The starting design is a helical minibinder of 76 residues that lays its second helix across an archease domain-containing protein from Candidatus Lokiarchaeota. All structures and effects on binding described here are computed predictions, not measurements.

Target sequence: MEKNNLFSGYEFLNHPADVWVHAWGKTFEEAIENCVYSLMETMFEGSIIESKITRDIVIEEETKGSLLVAFLSEFLYIFDTDYLIFNHVKIDPIITNSAGKIELHAKCQGEVFDQLKHIPDIEVKAITYSYLEINEEKNRTEIKIVYDI

Starting design: EKTFYEALLNADNDDLASYLMLRERIRRTIARIEERIAKYERRGDDDKREELEEKLARFEDYLEQAREIVRELRRQ

Structure prediction before any mutation:
Amino acid sequence: MEKNNLFSGYEFLNHPADVWVHAWGKTFEEAIENCVYSLMETMFEGSIIESKITRDIVIEEETKGSLLVAFLSEFLYIFDTDYLIFNHVKIDPIITNSAGKIELHAKCQGEVFDQLKHIPDIEVKAITYSYLEINEEKNRTEIKIVYDI
Amino acid sequence: EKTFYEALLNADNDDLASYLMLRERIRRTIARIEERIAKYERRGDDDKREELEEKLARFEDYLEQAREIVRELRRQ
């Protein structure tokens, strides 16, 4: 289970129908990592996820918003296709490539979902742009985002 | 050793509601695969497109298996 403190973490905000997340970190990369942990908690609360398998994810998008949404959406896709779930994500510093696109490279650790060990909680249908906020400061980034359930 | 879907499709389970939910989950997964095929086709990434087409074929087979199980359970 990920630890919250003043410099890194996530929390769930009140929303009448969907899951609304506030995530923060010292960098944009760390705030995104905490979004992933909030997504795993949403989908599998109470489950212990072990680091048995490593998966690399590479995403290229036009904006930080589309990058965030696309990256989080990959976790829904990977669960649906390969039933792989994650307990650790490390994002390399995000770069702008020669085509002007934003590239994200992540190493993710987890294991194959096992219905005898892991308990599905909330089905997440989509990562949305609803109420999306990305607020970057020198030593702090905050993200607010909604998962459609 | 077995995929999540293979394990569920081969389970000794006669709960119709479980298989209706599994069928719909498989349909959603197919839609996600199709969206990605369209994305990588537009970007000209043939390797990712071909990988996804192989996944699509596998999930279409899972869908047919789920449909058959639902049909069989409804006859009971």
């Amino acid at each position: 289970m990920e630890k919250n403190n003043l410099f890194s973490g996530y929390e769930f905000l009140n929303h009448p129908a969907d899951v609304w997340v506030h995530a923060w970190g010292k960098t944009f990369e760390e705030a995104i990592e905490n979004c992933v942990y909030s997504l795993m908690e949403t989908m599998f609360e109470g489950s212990i996820i072990e680091s048995k398998i490593t998966r690399d994810i590479v995403i290229e998008e036009e904006t930080k918003g589309s990058l965030l949404v696309a990256f989080l959406s990959e976790f829904l896709y990977i669960f649906d296709t390969d039933y792989l779930i994650f307990n650790h994500v490390k994002i390399d510093p995000i770069i702008t490539n020669s085509a002007g696109k934003i590239e994200l490279h992540a190493k993710c650790q987890g294991e194959v979902f096992d219905q005898l060990k892991h308990i599905p909680d909330i089905e997440v249908k989509a990562i949305t742009y609803s109420y999306l906020e990305i607020n970057e400061e020198k030593n702090r980034t905050e993200i607010k985002i909604v998962y459609d359930i | 050793e077995k995929t999540f879907y293979e394990a569920l499709l081969n389970a000794d389970n006669d709960d119709l509601a479980s298989y209706l939910m599994l069928r719909e989950r498989i349909r959603r997964t197919i839609a996600r695969i199709e969206e990605r095929i369209a994305k990588y086709e537009r970007r000209g990434d043939d390797d990712k497109r071909e990988e996804l087409e192989e996944k699509l074929a596998r999930f279409e087979d899972y869908l047919e298996q789920a449909r058959e199980i639902v049909r069989e359970l409804r006859r009971q």

On the binder's second helix, R25, R28 and R32 form salt bridges with target D80, and R28 also pairs with target E123. Further along, binder R36 pairs with target E74, while K39 and R43 reach E61 on a target strand. Binder T29 and I33 rest against target T81, as does F59 from the third helix. From the first helix, F4 lies against target Y83 and F113, and Y5 hydrogen-bonds to the backbone of target D80. Each variant is built on and compared with the best design so far, called the template.

With K48N, affinity for the target will probably stay about the same. Neither lysine nor asparagine keeps a contact with the target from this position in the third helix. The pose shifts, with binder R25 moving from target F79 toward E123 and binder R28 losing its salt bridge to target D80, but the rearrangement brings no clear advantage, and the template is kept.

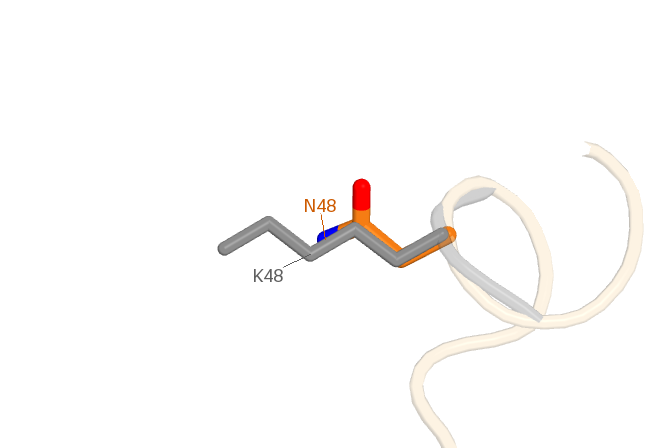
Close-up of K48N with the old binder laid onto the new pose, the old side chain in gray and the new in orange; target residues, elsewhere blue, are too distant to be drawn. Here and below, any dashes link polar atoms that lie close in one sampled model; the description keeps to bonds found in a majority of the models.

According to the prediction, the T29I variant binds far worse than the template. Binder T29 sits against target D80 and T81, whereas the variant cannot be placed reliably on the target. Isoleucine replaces a hydroxyl with a larger hydrocarbon group, which may crowd a spot where the binder and target helices come close.

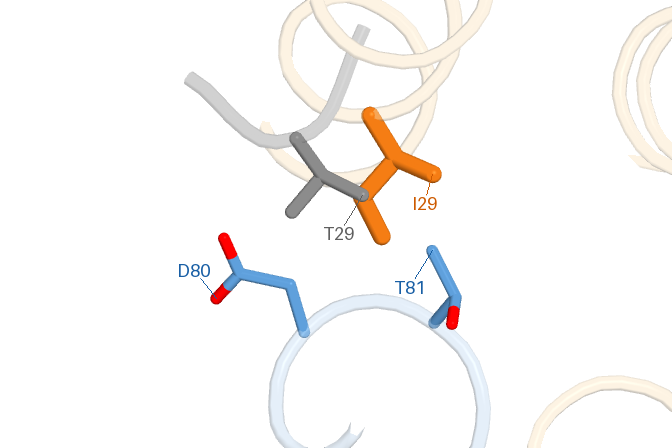
Binder mutation T29I beside target D80 and T81.

For T3Y+R28K, the predicted consequence is much weaker binding. Binder T3, in a loop, only grazes target Y83, while R28 bridges target D80 and E123. Lysine keeps the charge but may span the acids less well than arginine's broad guanidinium group. The variant has no dependable pose, however, and the bulky tyrosine could also be responsible.

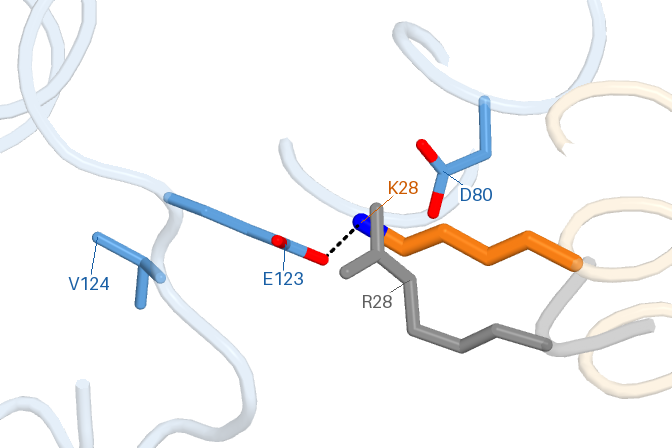
Binder mutation R28K with target D80, E123 and V124.

If the binder takes on T29N+R36E+L52I, its engagement with the target will likely be impaired. R36E puts a negative charge where arginine pairs with target E74, which suggests repulsion. T29N alters the residue against target D80 and T81, and L52I a third-helix residue at the edge of target Y77. The resulting placement is uncertain, and the effects cannot be separated.

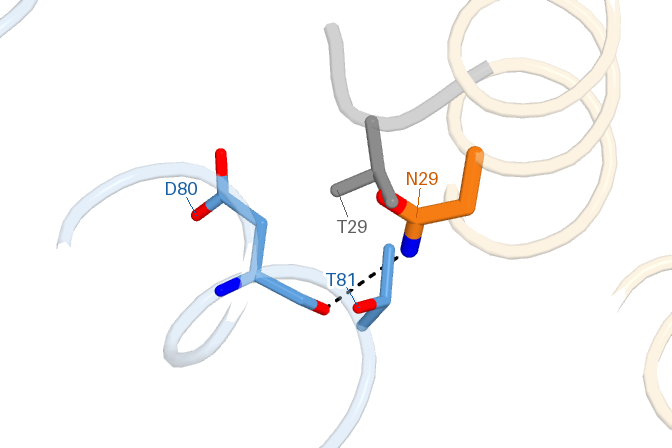
Binder mutation T29N next to target D80 and T81.

The next variant, R25E+T29I, is probably a far worse binder. It has no well-defined pose. Binder R25 ordinarily lies on target F79 and pairs with D80, an acid that would tend to repel glutamate. Since T29I alone already causes a large predicted loss, this variant says little about the cost of the charge reversal.

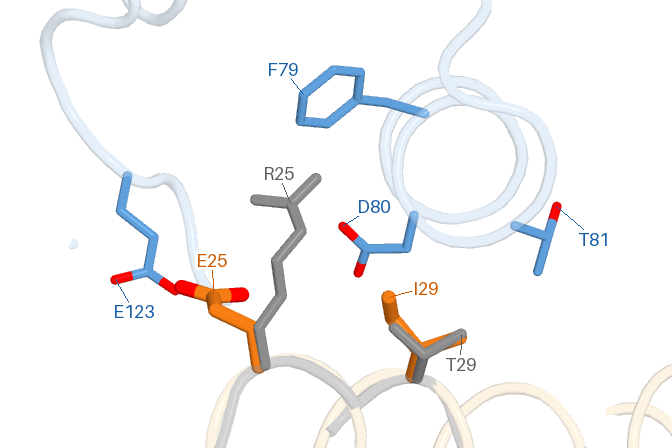
R25E+T29I laid onto the earlier design's pose, with target F79, D80, T81 and E123.

As far as predicted binding goes, F4W+R28D+R36P is severely detrimental. Tryptophan enlarges the side chain against target Y83 and F113, and aspartate brings a like charge toward target D80 and E123. Proline removes the salt bridge to target E74 and may distort the binder's second helix. Any of these could explain why no convincing complex emerges.

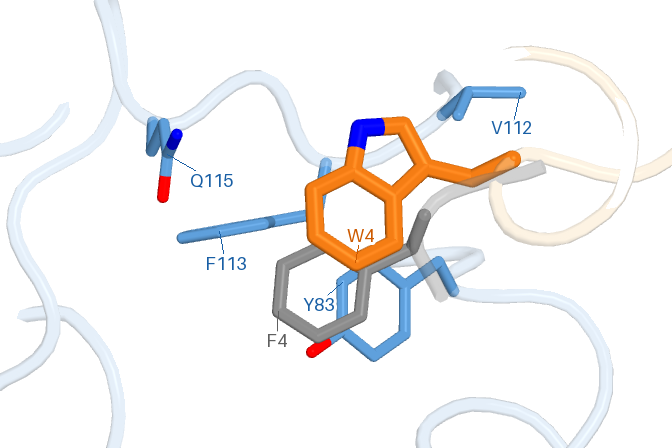
Binder mutation F4W among target Y83, V112, F113 and Q115.

With R43K+L52K, affinity will probably decrease. In the template, R43 pairs with target E61 and hydrogen-bonds to the backbone of target E60, an arrangement that the shorter lysine may struggle to reproduce. L52K meanwhile introduces a charge near target Y77. The variant's position on the target is too uncertain to distinguish these explanations.

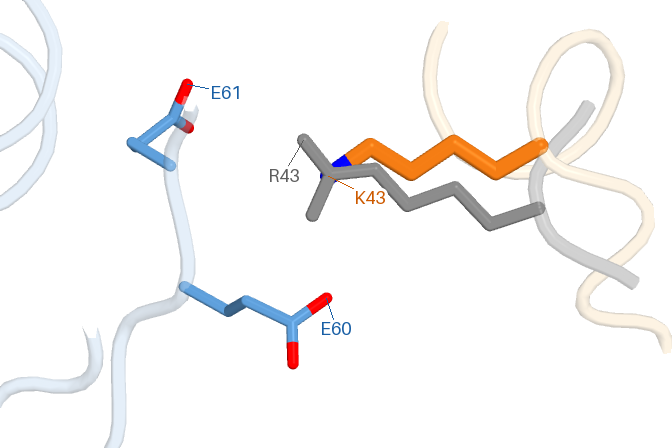
Binder mutation R43K beside target E60 and E61.

The prediction has R25K+R32H+K55Y binding far worse than the template. Binder R32 lies across target L76, Y77 and D80, pairs with D80 and hydrogen-bonds to the backbone of target K125. Histidine, shorter and mostly uncharged, is unlikely to do the same. Yet R25K changes another partner of target D80, and K55Y adds a ring to the third helix near target Y77, T81 and D82. Without a reliable pose, the cause remains open.

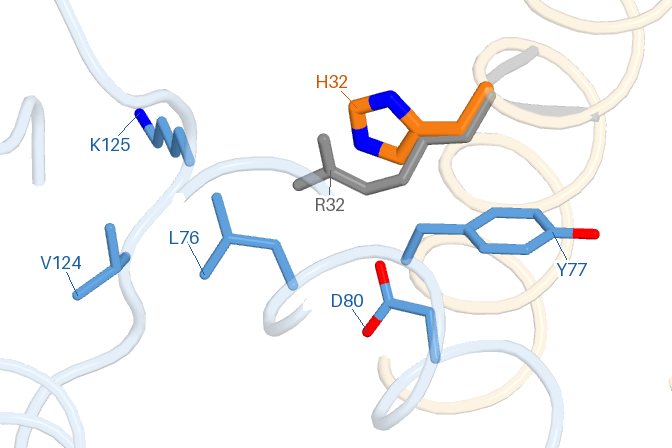
R32H laid onto the earlier design's pose, with target L76, Y77, D80, V124 and K125.

In the case of R32A, computed binding holds about level. Alanine touches only target Y77, giving up the salt bridge to target D80 and the hydrogen bond to target K125. The pose shifts, bringing binder F4 onto target F79 and binder R25 onto target E123, which may compensate. A residue with extensive contacts can thus be dispensable. The starting design remains the template.

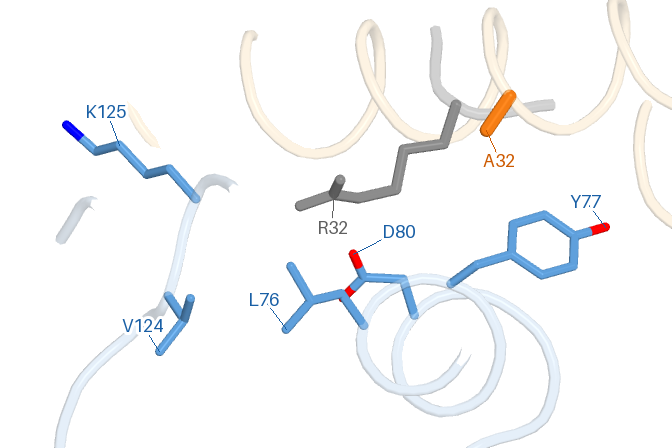
Binder mutation R32A with target L76, Y77, D80, V124 and K125.

If the binder carries F4V, its engagement with the target will likely be greatly enhanced. Valine keeps the first helix against target Y83 but gives up target F113. Elsewhere, binder R25 gains a hydrogen bond to the backbone of target F79, and binder R28 loses its packing against target E123. A compact hydrophobic side chain may let the binder settle better than the large ring does. This variant becomes the template.

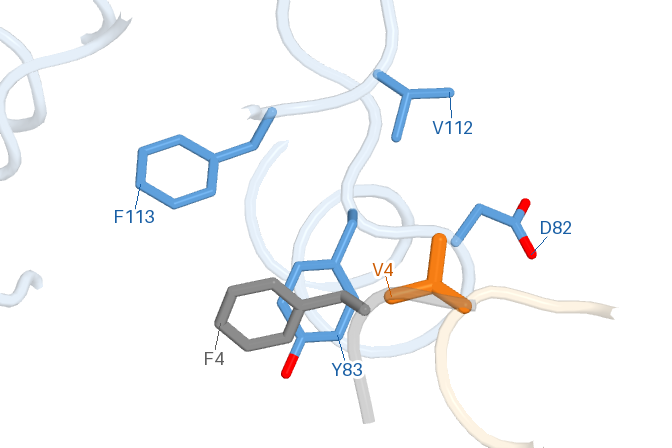
Binder mutation F4V among target D82, Y83, V112 and F113.

R36F+L52H probably makes a better binder. Phenylalanine trades the salt bridge with target E74 for packing against target S73 and Y77. Histidine both lies against that tyrosine and hydrogen-bonds to it, where leucine merely brushes it. Binder I33 also gains contact with target Y77 and T81, while binder R25 swaps its salt bridge to target D80 for a backbone hydrogen bond. Fuller enclosure of the tyrosine plausibly explains the gain, though neither mutation is isolated. Both are carried forward.

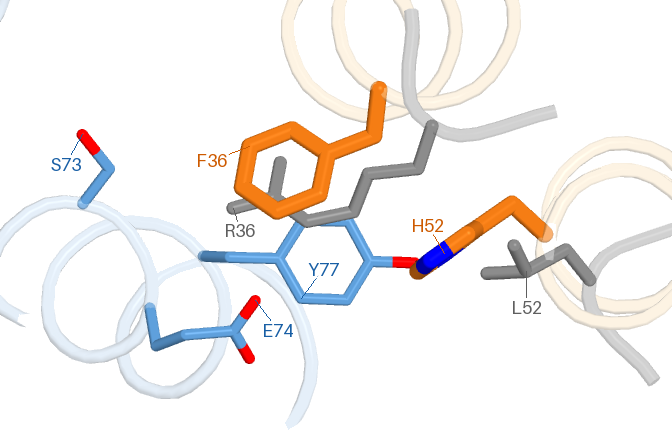
Binder mutations R36F+L52H around target S73, E74 and Y77.

In terms of modelled binding, K2E+T29A+R58Q is beneficial. Alanine stays against target D80 but loses threonine's hydrogen bond to that residue's backbone and its contact with target T81. Binder R25 regains its salt bridge to target D80 at the expense of hydrogen bonds, and R28 again lies against target E123. A smaller residue 29 may ease the fit between helices. Binder positions 2, in a loop, and 58, in the third helix, make no lasting target contact before or after, but their charge changes could contribute. All three mutations enter the template.

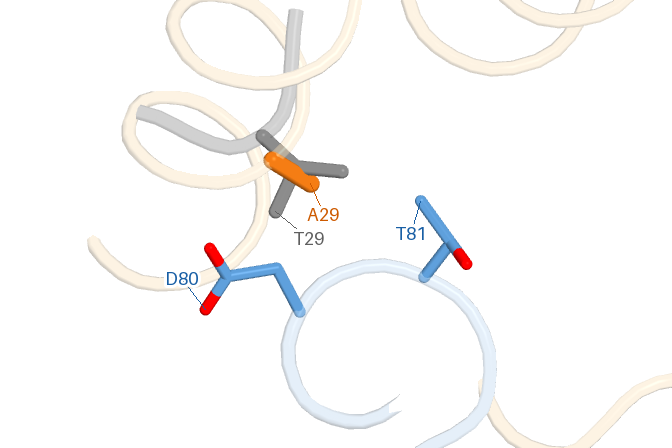
Binder mutation T29A beside target D80 and T81.

With V4T+F59Y, affinity will probably fall sharply. The template's V4 lies against target Y83 and V112; threonine keeps the former and hydrogen-bonds to the backbone of target D82. Tyrosine preserves the packing of binder F59 on target T81 and adds a bond to its backbone. Burying hydroxyl groups may cost more than these bonds repay, and binder K39 also loses its salt bridge to target E61. Neither mutation is kept.

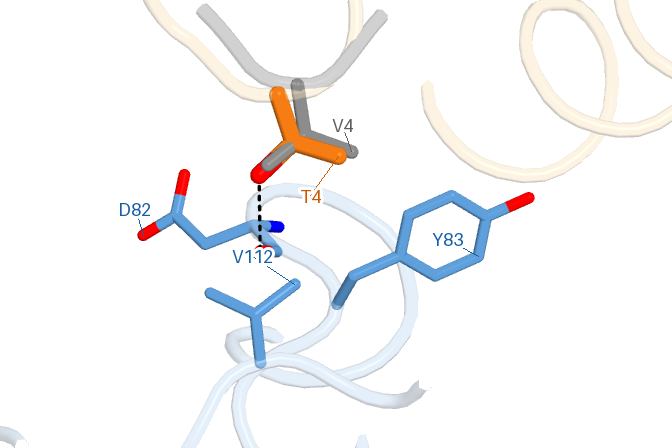
Binder mutation V4T with target D82, Y83 and V112.

The F36I variant is predicted to bind worse than the template. Isoleucine still meets target Y77 but no longer reaches S73, and new contacts of binder R25 and A29 with target F79 and T81 do not make up the difference. Hydrophobicity alone appears insufficient here, perhaps because a flat ring covers more of the target helix.

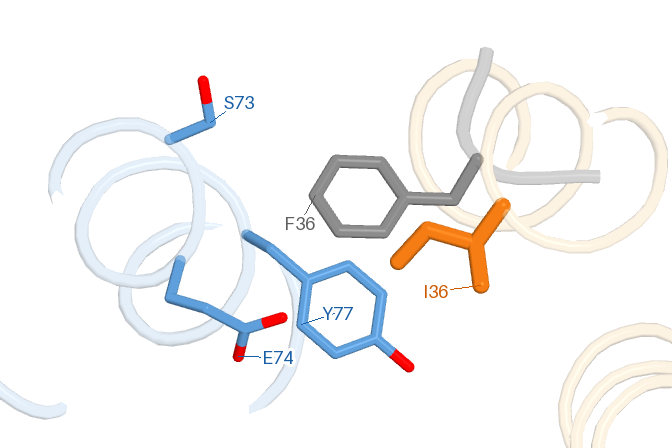
Binder mutation F36I facing target S73, E74 and Y77.

For E24Y+E64V, binding is expected to remain much as it is. Neither glutamate has a persistent target contact. The new tyrosine on the second helix rests on target E123 and hydrogen-bonds to it, while the valine on the third stays out of the interface. The contacts do not explain why this addition brings no benefit, and the template stands.

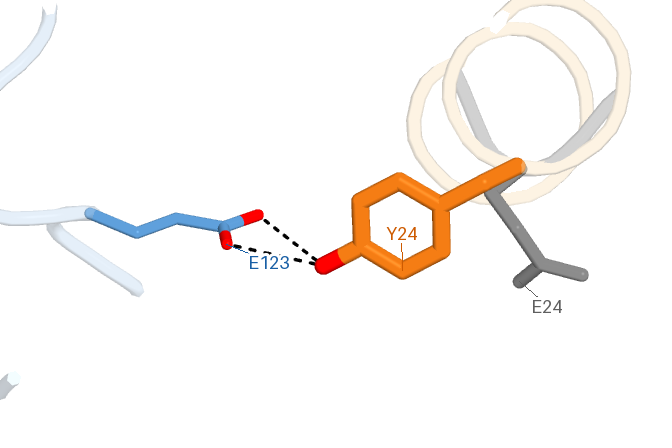
Binder mutation E24Y next to target E123.

Should the binder acquire F36T, its hold on the target will likely weaken. Where phenylalanine covers target S73 and Y77, the small, polar threonine only skims Y77, although binder A29 gains contact with target T81. As with isoleucine, the loss suggests that this position benefits from a broad side chain, and F36 is retained.

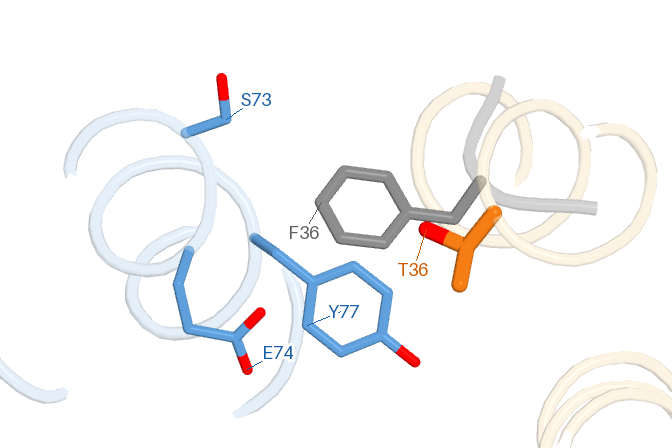
Binder mutation F36T facing target S73, E74 and Y77.

Y5G+R28V+F36Y probably yields a much poorer binder. Glycine abolishes the packing of binder Y5 against target T81 and Y83, along with its hydrogen bond to the backbone of target D80. Valine loses the salt bridge of binder R28 to target E123 and scarcely reaches D80. Tyrosine at position 36 keeps target Y77 but exchanges S73 for packing and a hydrogen bond with E74. The losses at binder positions 5 and 28 are plausible causes, but no mutation can be judged alone.

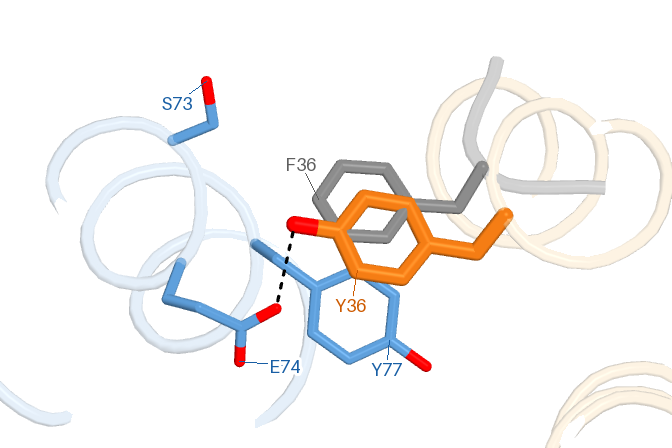
Binder mutation F36Y with target S73, E74 and Y77.

Where predicted binding is concerned, E34Q is essentially neutral. Although binder position 34 belongs to the second helix, neither glutamate nor glutamine engages the target steadily, so removing the charge presumably matters little. The template is unchanged.

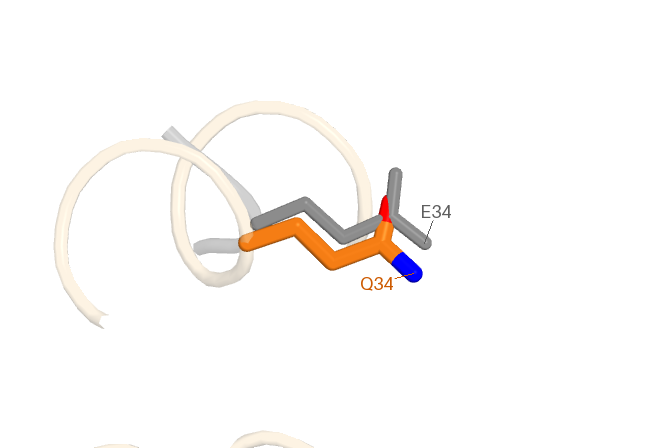
Binder mutation E34Q, with no target residue near enough to be drawn.

With V4L+R25A+I33M, affinity will probably drop steeply. Leucine keeps target Y83 but loses V112, and alanine gives up the salt bridges of binder R25 to target D80 and E123, leaving a faint contact with Y83. Methionine lies against target Y77 and T81, as isoleucine does. The lost charge pairing and altered fit at position 4 are the likelier causes, though neither is isolated, and the variant is set aside.

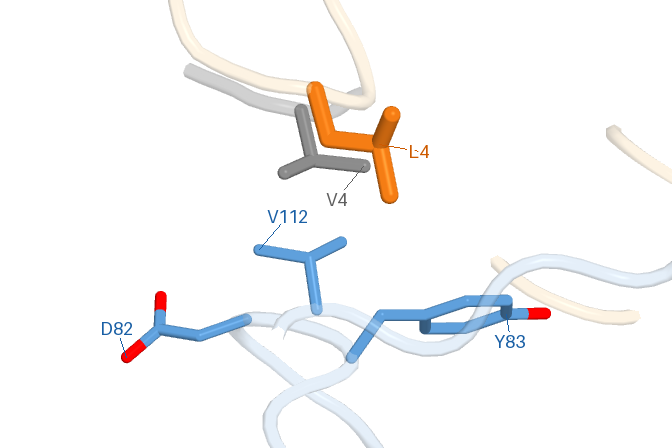
Binder mutation V4L beside target D82, Y83 and V112.

The best design overall carries K2E+F4V+T29A+R36F+L52H+R58Q. It is predicted to bind far better than the starting design, and its interface is modelled with confidence.

Final design: EETVYEALLNADNDDLASYLMLRERIRRAIARIEEFIAKYERRGDDDKREEHEEKLAQFEDYLEQAREIVRELRRQ

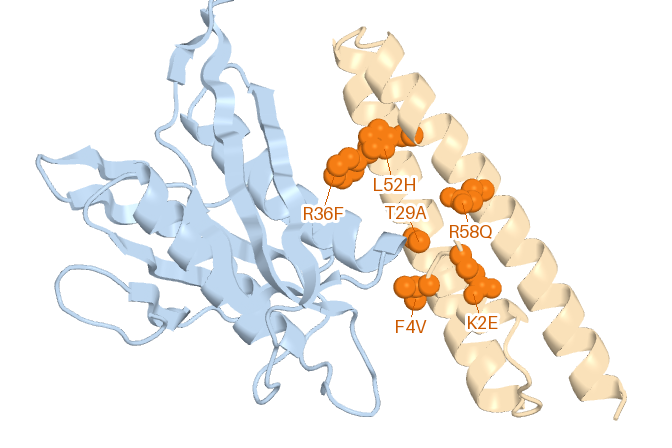
The whole final complex, with the target in pale blue, the binder in pale orange and the side chains that differ from the start as orange spheres.

Against this target, the predictions favor a close fit along the target helix bearing S73, Y77, D80 and T81. Binder position 29 fares best in a design with alanine and poorly with isoleucine. Position 36 prefers phenylalanine to isoleucine or threonine, and joins binder I33 and H52 around target Y77. At position 4, compact, nonpolar valine suits target Y83 and V112, with binder Y5 and F59 supplying aromatic packing on target T81. Basic side chains complete the interface: binder R25 and R28 face the acidic patch of target D80 and E123, and binder K39 and R43 face target E61. Binder R32 also pairs with target D80, although alanine is tolerated there in the starting design.

The predictions most clearly disfavor bulk at binder positions 4 and 29 and smaller branched residues in place of F36. On the weaker evidence of combined mutations, they also argue against replacing R25, R28 or R43, stripping away Y5, putting proline in the second helix, or adding hydroxyls at positions 4 and 59. An extra hydrogen bond does not by itself promise better predicted binding; the favored design combines side chains sized to their sites with positive charge opposite the target's acids.